# Tuning a nanobody against a Bacillota FeS cluster biogenesis domain-containing protein

Target sequence: MKITVTDDAAKKLQRYTDDSNAVLLLDFDDGVGALSKVGVCSLNSDFRILVVSKDMDYKKDYNEVIDSNIGKFYYKGYSKMYMDDNMKISLNTNNSLLRLTGDNSGELMPALSIQDFR

Starting nanobody sequence: AVQLQASGGGFVQPGGSLRLSCAASGFTDSIKNMGWFRQAPGKEREFVSAINVKKGSTYYADSVKGRFTISRDNSKNTVYLQMNSLRAEDTATYYCAALERLGVGSAPFKIYWGQGTQVTVSS

This is the structural model for those sequences.
Amino acid sequence: MKITVTDDAAKKLQRYTDDSNAVLLLDFDDGVGALSKVGVCSLNSDFRILVVSKDMDYKKDYNEVIDSNIGKFYYKGYSKMYMDDNMKISLNTNNSLLRLTGDNSGELMPALSIQDFR
Amino acid sequence: AVQLQASGGGFVQPGGSLRLSCAASGFTDSIKNMGWFRQAPGKEREFVSAINVKKGSTYYADSVKGRFTISRDNSKNTVYLQMNSLRAEDTATYYCAALERLGVGSAPFKIYWGQGTQVTVSS
Repeated sequence: MKITVTDDAAKKLQRYTDDSNAVLLLDFDDGVGALSKVGVCSLNSDFRILVVSKDMDYKKDYNEVIDSNIGKFYYKGYSKMYMDDNMKISLNTNNSLLRLTGDNSGELMPALSIQDFR
Repeated sequence: AVQLQASGGGFVQPGGSLRLSCAASGFTDSIKNMGWFRQAPGKEREFVSAINVKKGSTYYADSVKGRFTISRDNSKNTVYLQMNSLRAEDTATYYCAALERLGVGSAPFKIYWGQGTQVTVSS
């Protein structure tokens, strides 16, 4: 699996990739895990980017890694089934929000939010 | 709407076996995955196993690999979890889940949860 981040999207993420203590997670928020926004009672699930510190216990749930041109994204291994082998993070120029797409799946998340837990 | 009915839980001794079933009604072609999560009292819900409904590829949590087997009966829209070599730490409420991909809008995925079935592993 691989993520390609476009140049304009990478600029929005640069403050995190410039921090040597920051770890990026690609999170499918299904209500499972300590970092879940929605809890298990919600039917809606979203992809998010999470920013955590290296000393946080994120590897318990985010146990697999995807390489990208801007670094590594950790993810919940079972969520691979909801992803594509080749994914892209791009910037929607109309609203300046990040967007997640897959080569075979199409649009996985039209508004890919960032949540900073550092 | 998709509705999930989980069954097959019970009391079993350590080393024993149980087979869980999850029957789906309202199943559509937009359902991409089905699987099992579990939650012990005072703990967070955790992933157990899942199956891709079209490809048949499977996924297992490390704690259950080699002991649990997920399978699917396409003709009945039913997913099974065969649980062998059960341990006390497998005691939990087991929830069936189904993932629907809607393809449009701000919430492109929807997860449906069953009500759960209790598995108790005790001497």

The site on this FeS cluster biogenesis protein included a helical patch (Y78, M81, Y82), the strand residues F28 and F47, a largely polar stretch from C41 to D46, and a segment from S105 to P110. All structures and outcomes described here were computed from models of the complex, not measured. Residues are numbered sequentially along each chain, without an antibody scheme.

Every substitution was made in the nanobody, on the running best. At first this was the starting design, which the model could not place reliably on the target.

## 1. L102->R

The first step put a positive charge in place of a CDR3 leucine with no assignable contacts. The substitution was predicted to be neutral and was not kept. The nanobody's placement remained uncertain.

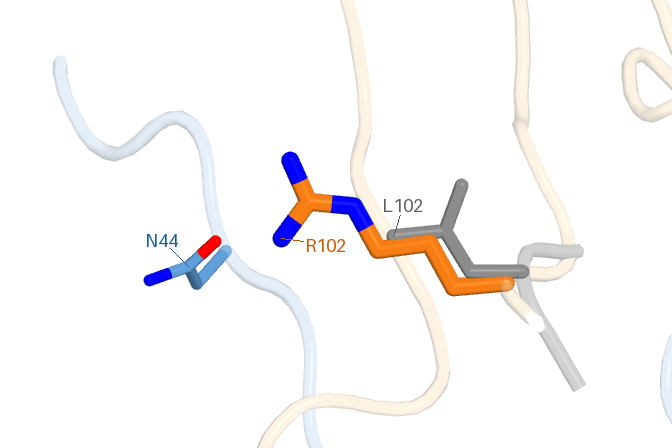
L102->R near target N44, with the old side chain in gray, the new one in orange and the target in blue. These views use one predicted model apiece and draw its polar contacts as dashes; a bond that most other predictions lack is treated as absent in the text.

## 2. R101->S

Next, the neighboring arginine, whose partners were also unknown, was shortened to serine. By the model, this variant was less likely to bind. The long, charged side chain may have been useful, but there was no reliable pose to show how.

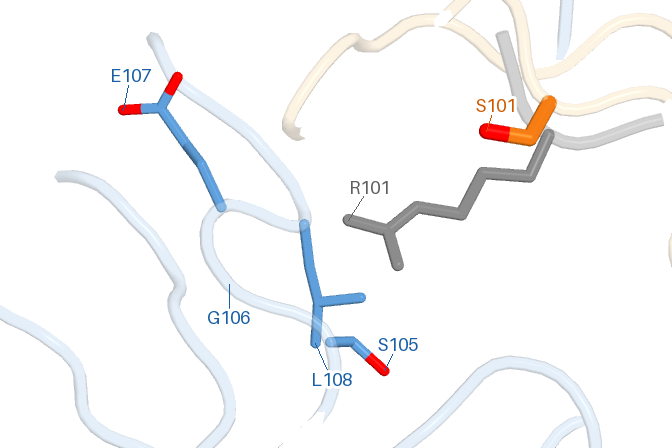
R101->S beside target S105, G106, E107 and L108.

## 3. L99->D, S106->T, F109->Y and I111->F

Four CDR3 residues without defined contacts changed together, adding an acid and an aromatic ring among other features. The set was predicted to be deleterious. No dependable pose emerged, and no single substitution could be blamed.

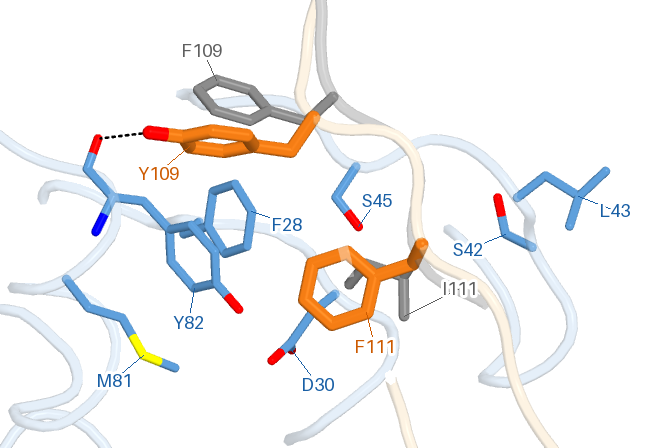
F109->Y and I111->F with nearby target residues, including F28, L43, S45 and Y82.

## 4. Y59->F, S106->G, F109->Y and I111->F

Still on the unplaced starting design, the same aromatic pair was combined with the removal of hydroxyl groups from Y59 in CDR2 and S106 in CDR3. This was predicted to destabilize the complex. With the geometry unresolved, the cause stayed open.

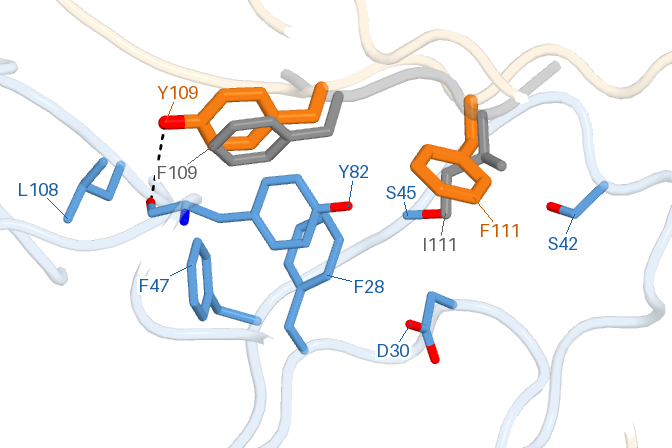
F109->Y and I111->F among target residues including F28, F47, Y82 and L108.

## 5. Y59->N

Here Y59, with no known partner yet, traded its ring for a small amide. The model rated the variant less likely to bind. Lost aromatic surface was a possible reason, though no trustworthy contacts were available to check it.

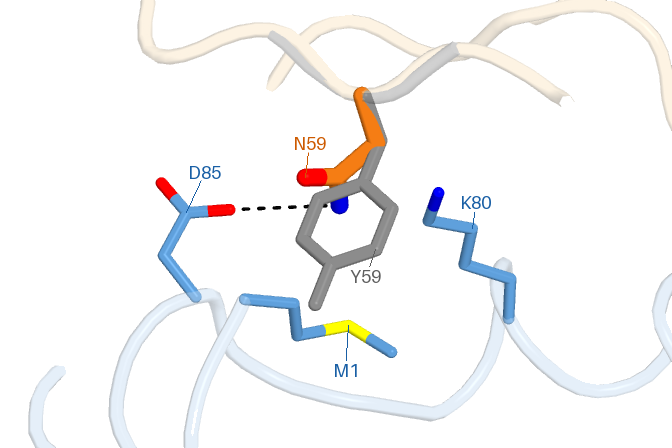
Y59->N near target M1, K80 and D85, with the old binder laid onto the new pose.

## 6. L99->W

L99 in CDR3, its contacts likewise undefined, became tryptophan. The substitution was predicted to be deleterious, so the starting design remained the running best. The bulky ring may have been hard to accommodate, but the pose was too uncertain to tell.

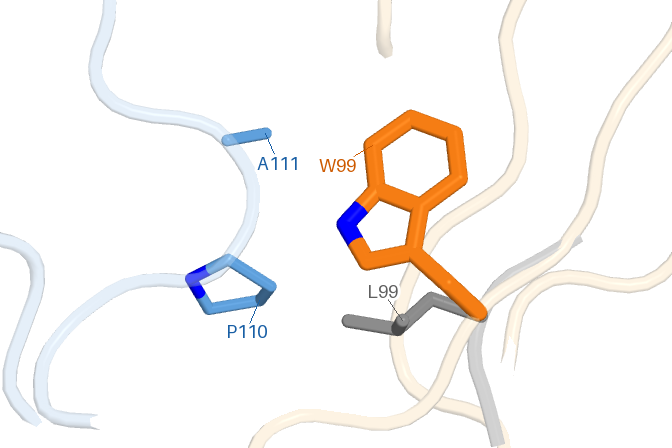
L99->W near target P110 and A111, with the old binder superposed on the new pose.

## 7. L102->R, F109->Y, K110->R and I111->S

This step changed four CDR3 residues, none with established contacts. The combination was predicted to stabilize the complex and became the running best.

The nanobody now had a well-defined pose. Its Y109 lay against target F28, S45 and F47, and hydrogen-bonded to the backbone of target Y82. Its R110 rested on target L43, and its S111 hydrogen-bonded to target S45. The backbones of Y109 and S111 also paired with those of target S45 and L43, respectively, much as neighboring strands do. Binder R102 found no consistent partner.

L102->R had been neutral alone, and F109->Y had appeared in losing sets alongside I111->F. A small polar residue at 111 may have let the backbones meet, but this step isolated no single cause.

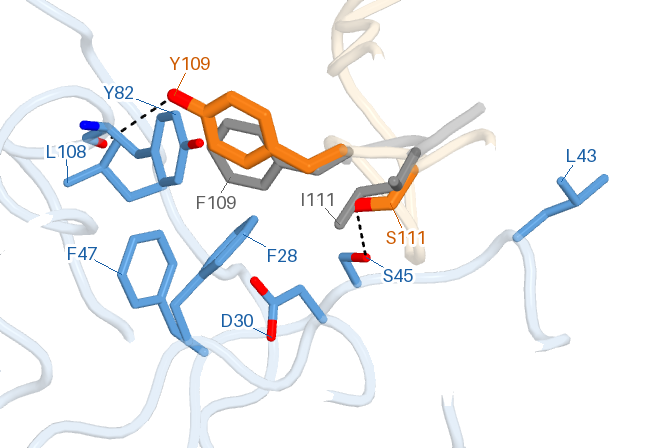
F109->Y and I111->S with target residues including F28, L43, S45, F47 and Y82.

## 8. L99->T

In the new running best, L99 sat against target F28 and Y82. Replacing it with threonine was predicted to be beneficial, and the change was carried forward.

T99 gave up target F28 but stayed against Y82 and added a hydrogen bond to it. Tyrosine offers both a ring and a hydroxyl, and threonine probably suited that mixed character. Elsewhere, binder R102 gained a hydrogen bond to target N44, and binder R110 bonded to and packed against target S42. In exchange, binder R45 and W113 lost contacts with target V40, and binder Y112 left target L43.

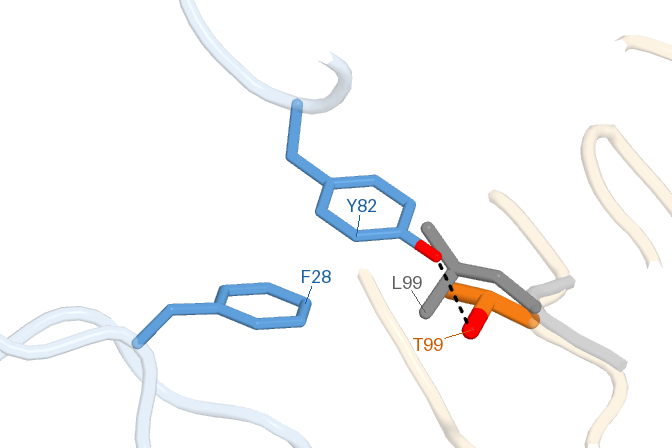
L99->T beside target F28 and Y82.

## 9. K55->S

K55 in CDR2, which made no consistent contact with the target, became serine. The variant was less likely to bind, by the model, and was dropped.

S55 had no steady partner either, so local contacts did not explain the result. The contacts gained and lost elsewhere in step 8 were reversed, suggesting an indirect effect on how the nanobody sat.

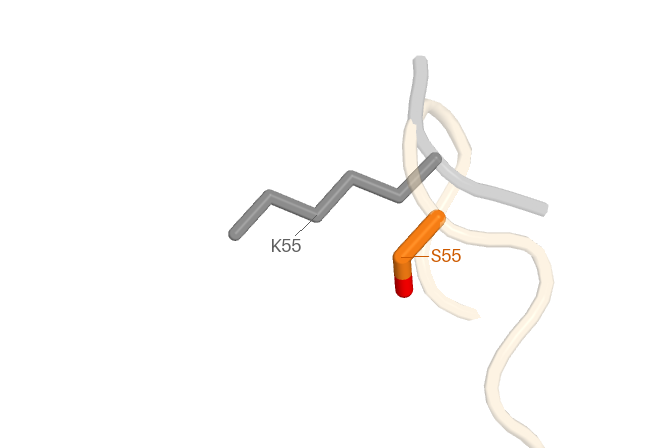
K55->S, with no target residue near enough to draw.

## 10. P108->G

Glycine replaced the CDR3 proline that nestled against target L108, M109 and P110. This was predicted to destabilize the complex.

G108 only grazed target E107 and L108. Binder A107 shifted from target N44 to P110, and binder W113 lost its packing with target C41. Binder R102 gained a salt bridge to target D46, apparently too little to compensate. Proline probably supplied both a nonpolar surface and loop rigidity, neither of which glycine offers.

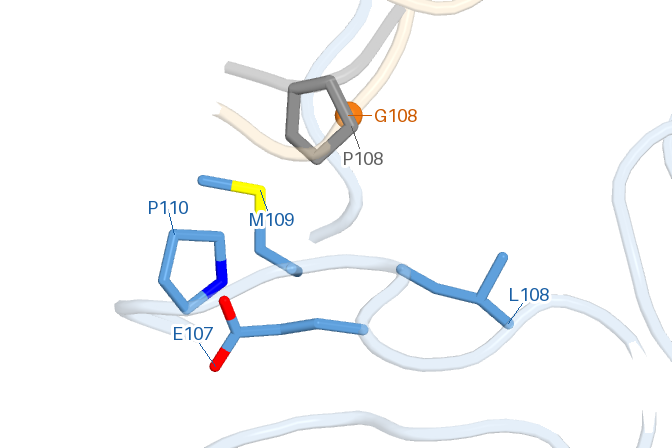
P108->G alongside target E107, L108, M109 and P110.

## 11. N33->L, Y59->A, R101->G and S106->Y

These substitutions spanned all three CDRs. N33 had touched target M81 and Y82, and Y59 had leaned on M81. R101 had hydrogen-bonded to the backbone of target S105 and E107, while S106 had brushed target M109 and P110.

The set was predicted to be strongly deleterious, and the model could no longer place the nanobody with confidence. Disturbing contacts with two parts of the site at once was a likely cause, although the individual effects could not be separated.

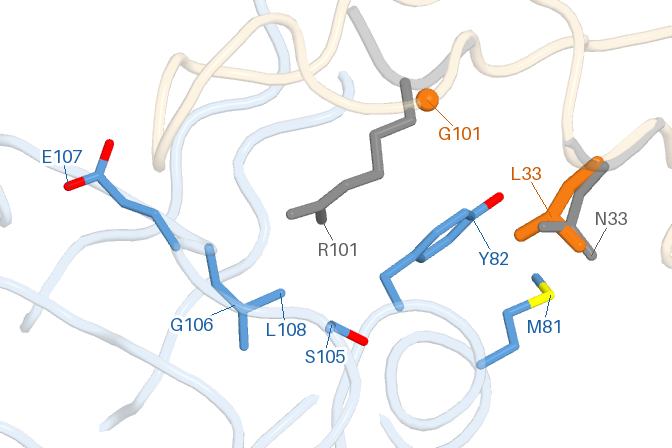
N33->L and R101->G laid onto the earlier pose, near target M81, Y82 and S105 to L108.

## 12. S111->H

Histidine took the place of S111, which had hydrogen-bonded to target S45 through side chain and backbone and had paired with the backbone of target L43. By the model, the variant was far less likely to bind.

H111 kept the pairing with L43 and reached target D30, but the bonds to S45 disappeared. Binder R102, P108 and W113 also lost contacts with target N44, P110 and D30, respectively. The ring was probably too large for a spot suited to a small hydroxyl, consistent with the losing sets that carried I111->F.

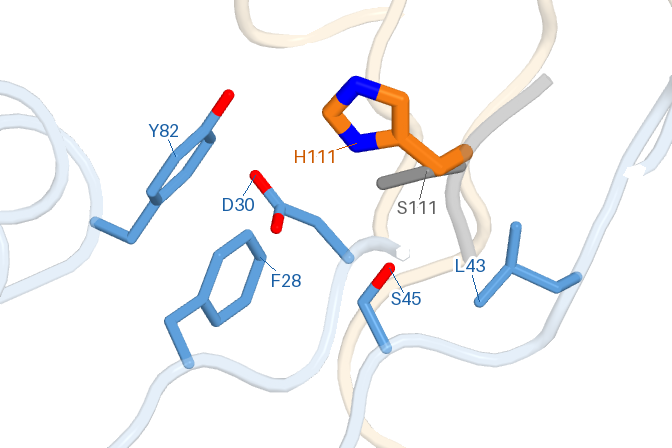
S111->H with target F28, D30, L43, S45 and Y82.

## 13. R101->N

R101, the hydrogen-bond partner of the backbone at target S105 and E107, was changed to asparagine. The substitution was predicted to destabilize the complex greatly, and no reliable pose remained.

Asparagine can donate hydrogen bonds, but it lacks arginine's reach and charge. A need for those properties would also fit the losses with serine and, within a larger set, glycine.

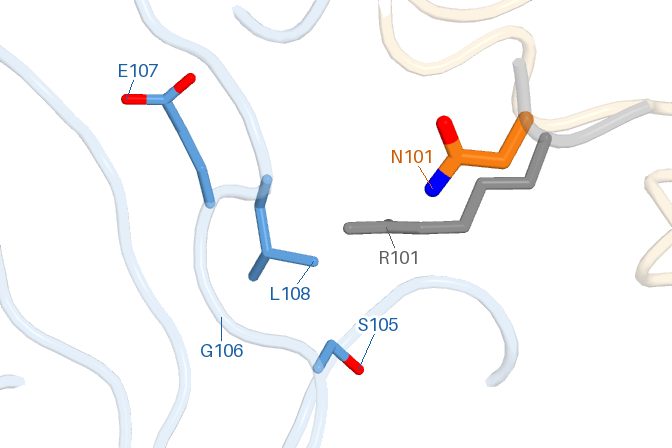
R101->N beside target S105, G106, E107 and L108.

## 14. G105->S

Binder G105 in CDR3, which had only skimmed target P110, became serine. This was predicted to be strongly beneficial, and the variant became the running best.

The new serine made just glancing contact with target E107 and P110, too little to explain so large a gain. Serine is less flexible than glycine, so it may have steadied the loop in a shape that fitted the site.

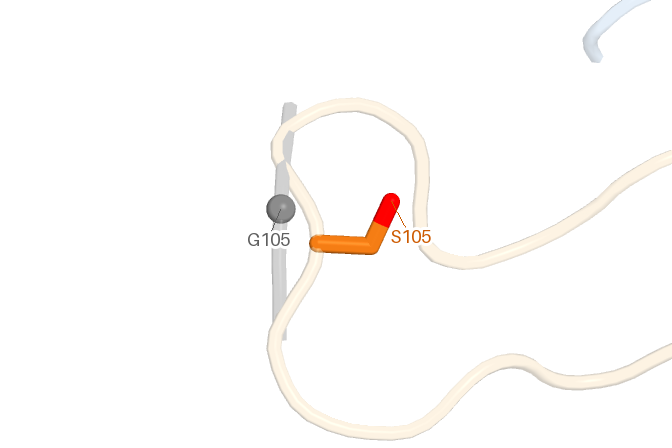
G105->S in the nanobody, with no target residue close enough to be shown.

## 15. S105->V, P108->Q, R110->L and S111->H

Four CDR3 residues were exchanged. Binder S105 had lightly touched target E107 and P110, and P108 had lain along target L108 to P110. R110 had covered target S42 to N44, hydrogen-bonding to S42 and N44, while S111 had bonded to target L43 and S45.

The model found this variant much less likely to bind and gave it no dependable placement. S111->H had been strongly deleterious alone and probably contributed, but the others may have added to the loss.

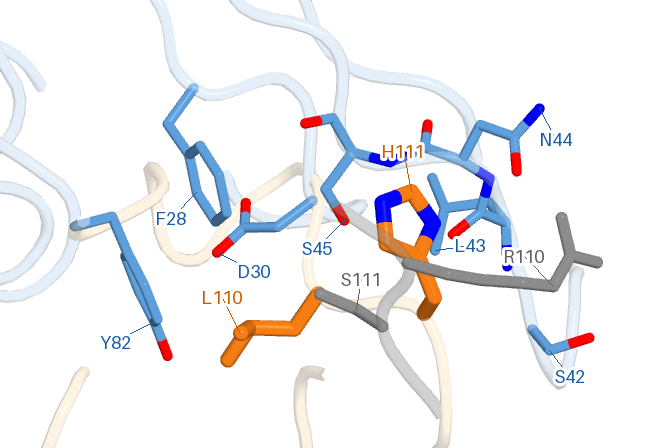
S111->H and R110->L laid onto the earlier pose, with target residues including D30 and S42 to S45.

## 16. N33->L, S105->Y, S111->Y and Y112->H

Before this step, binder N33 had met target M81 and Y82, and binder S105 had sat at the edge of the interface. S111 had held target L43 and S45, and Y112 had rested on target S42.

Together the substitutions were predicted to be severely deleterious, leaving the pose unresolved. Another large ring at 111 was a plausible cause, though it was not tested alone.

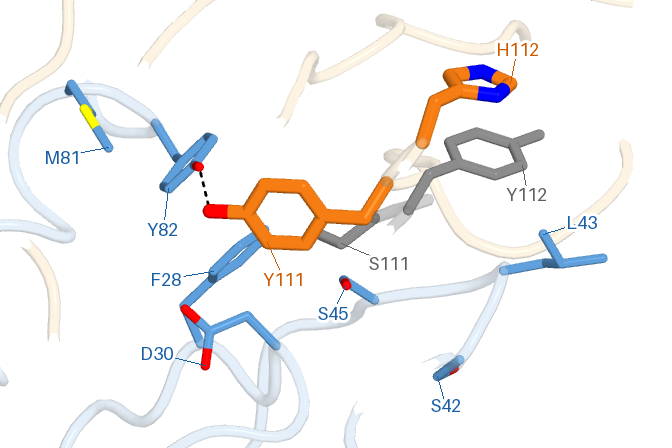
S111->Y and Y112->H among target residues including D30, S42, L43 and S45.

## 17. R110->M

Methionine replaced R110, which had stretched along target S42, L43 and N44 and hydrogen-bonded to S42 and N44. The change was predicted to destabilize the complex sharply and was not kept.

The model no longer settled on a pose. Methionine retains much of arginine's length but lacks its charged, hydrogen-bonding tip, so packing alone was probably insufficient here. The loss with leucine in step 15 fitted that reading.

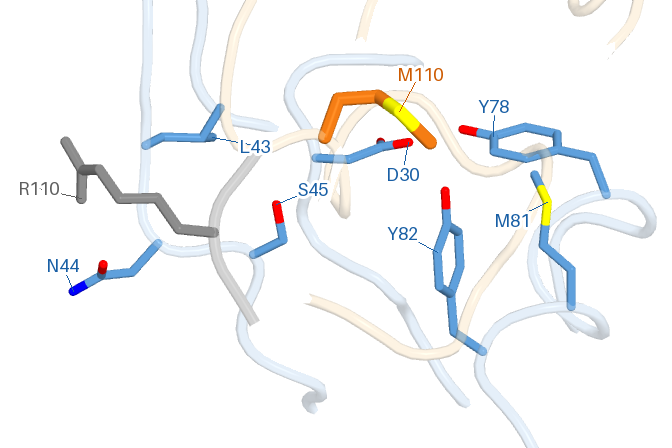
R110->M laid onto the earlier pose, with target residues including L43, N44 and S45.

## The resulting design and what the target favored

The best design overall came from step 14: AVQLQASGGGFVQPGGSLRLSCAASGFTDSIKNMGWFRQAPGKEREFVSAINVKKGSTYYADSVKGRFTISRDNSKNTVYLQMNSLRAEDTATYYCAATERRGVSSAPYRSYWGQGTQVTVSS

It carried L99->T, L102->R, G105->S, F109->Y, K110->R and I111->S. By the model, it was far more likely to bind than the starting nanobody, and its interface was confidently predicted.

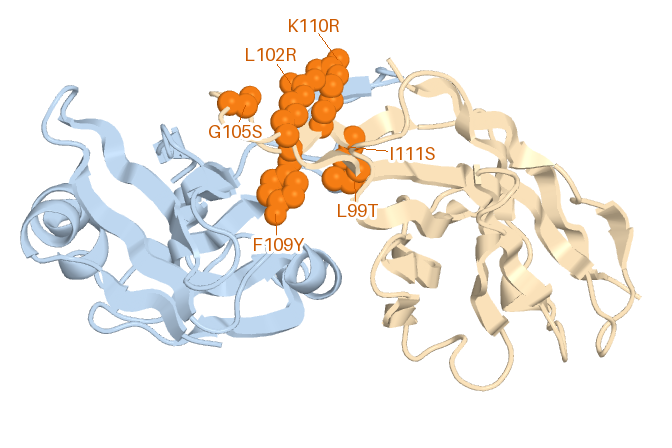
The whole final complex, with the target in pale blue, the nanobody in pale orange and side chains that differ from the start as orange spheres.

The predictions favored an interface centered on binder positions 108 to 111, with backbone pairing to target L43 and S45 that framework W113 extended to target C41. The preferred side chains were proline at 108 for packing, tyrosine at 109 among the target's aromatic rings, arginine at 110 for target S42 and N44, and a small hydroxyl at 111 for target S45. The case for Y109 rested on its contacts, since it was never varied alone.

Around this core, the model favored arginine at binder position 101 to reach the target backbone, threonine at 99 to meet target Y82, and serine over glycine at 105. Binder K32, N33, F37, F47, A50 and Y59 covered the target's helical patch with a mix of aromatic and smaller packing surfaces.

The predictions argued against large rings at binder position 111, shorter residues at 101, nonpolar replacements at 110 and glycine at 108. They also favored keeping K55, a reminder that a residue without steady target contacts was not necessarily free to change.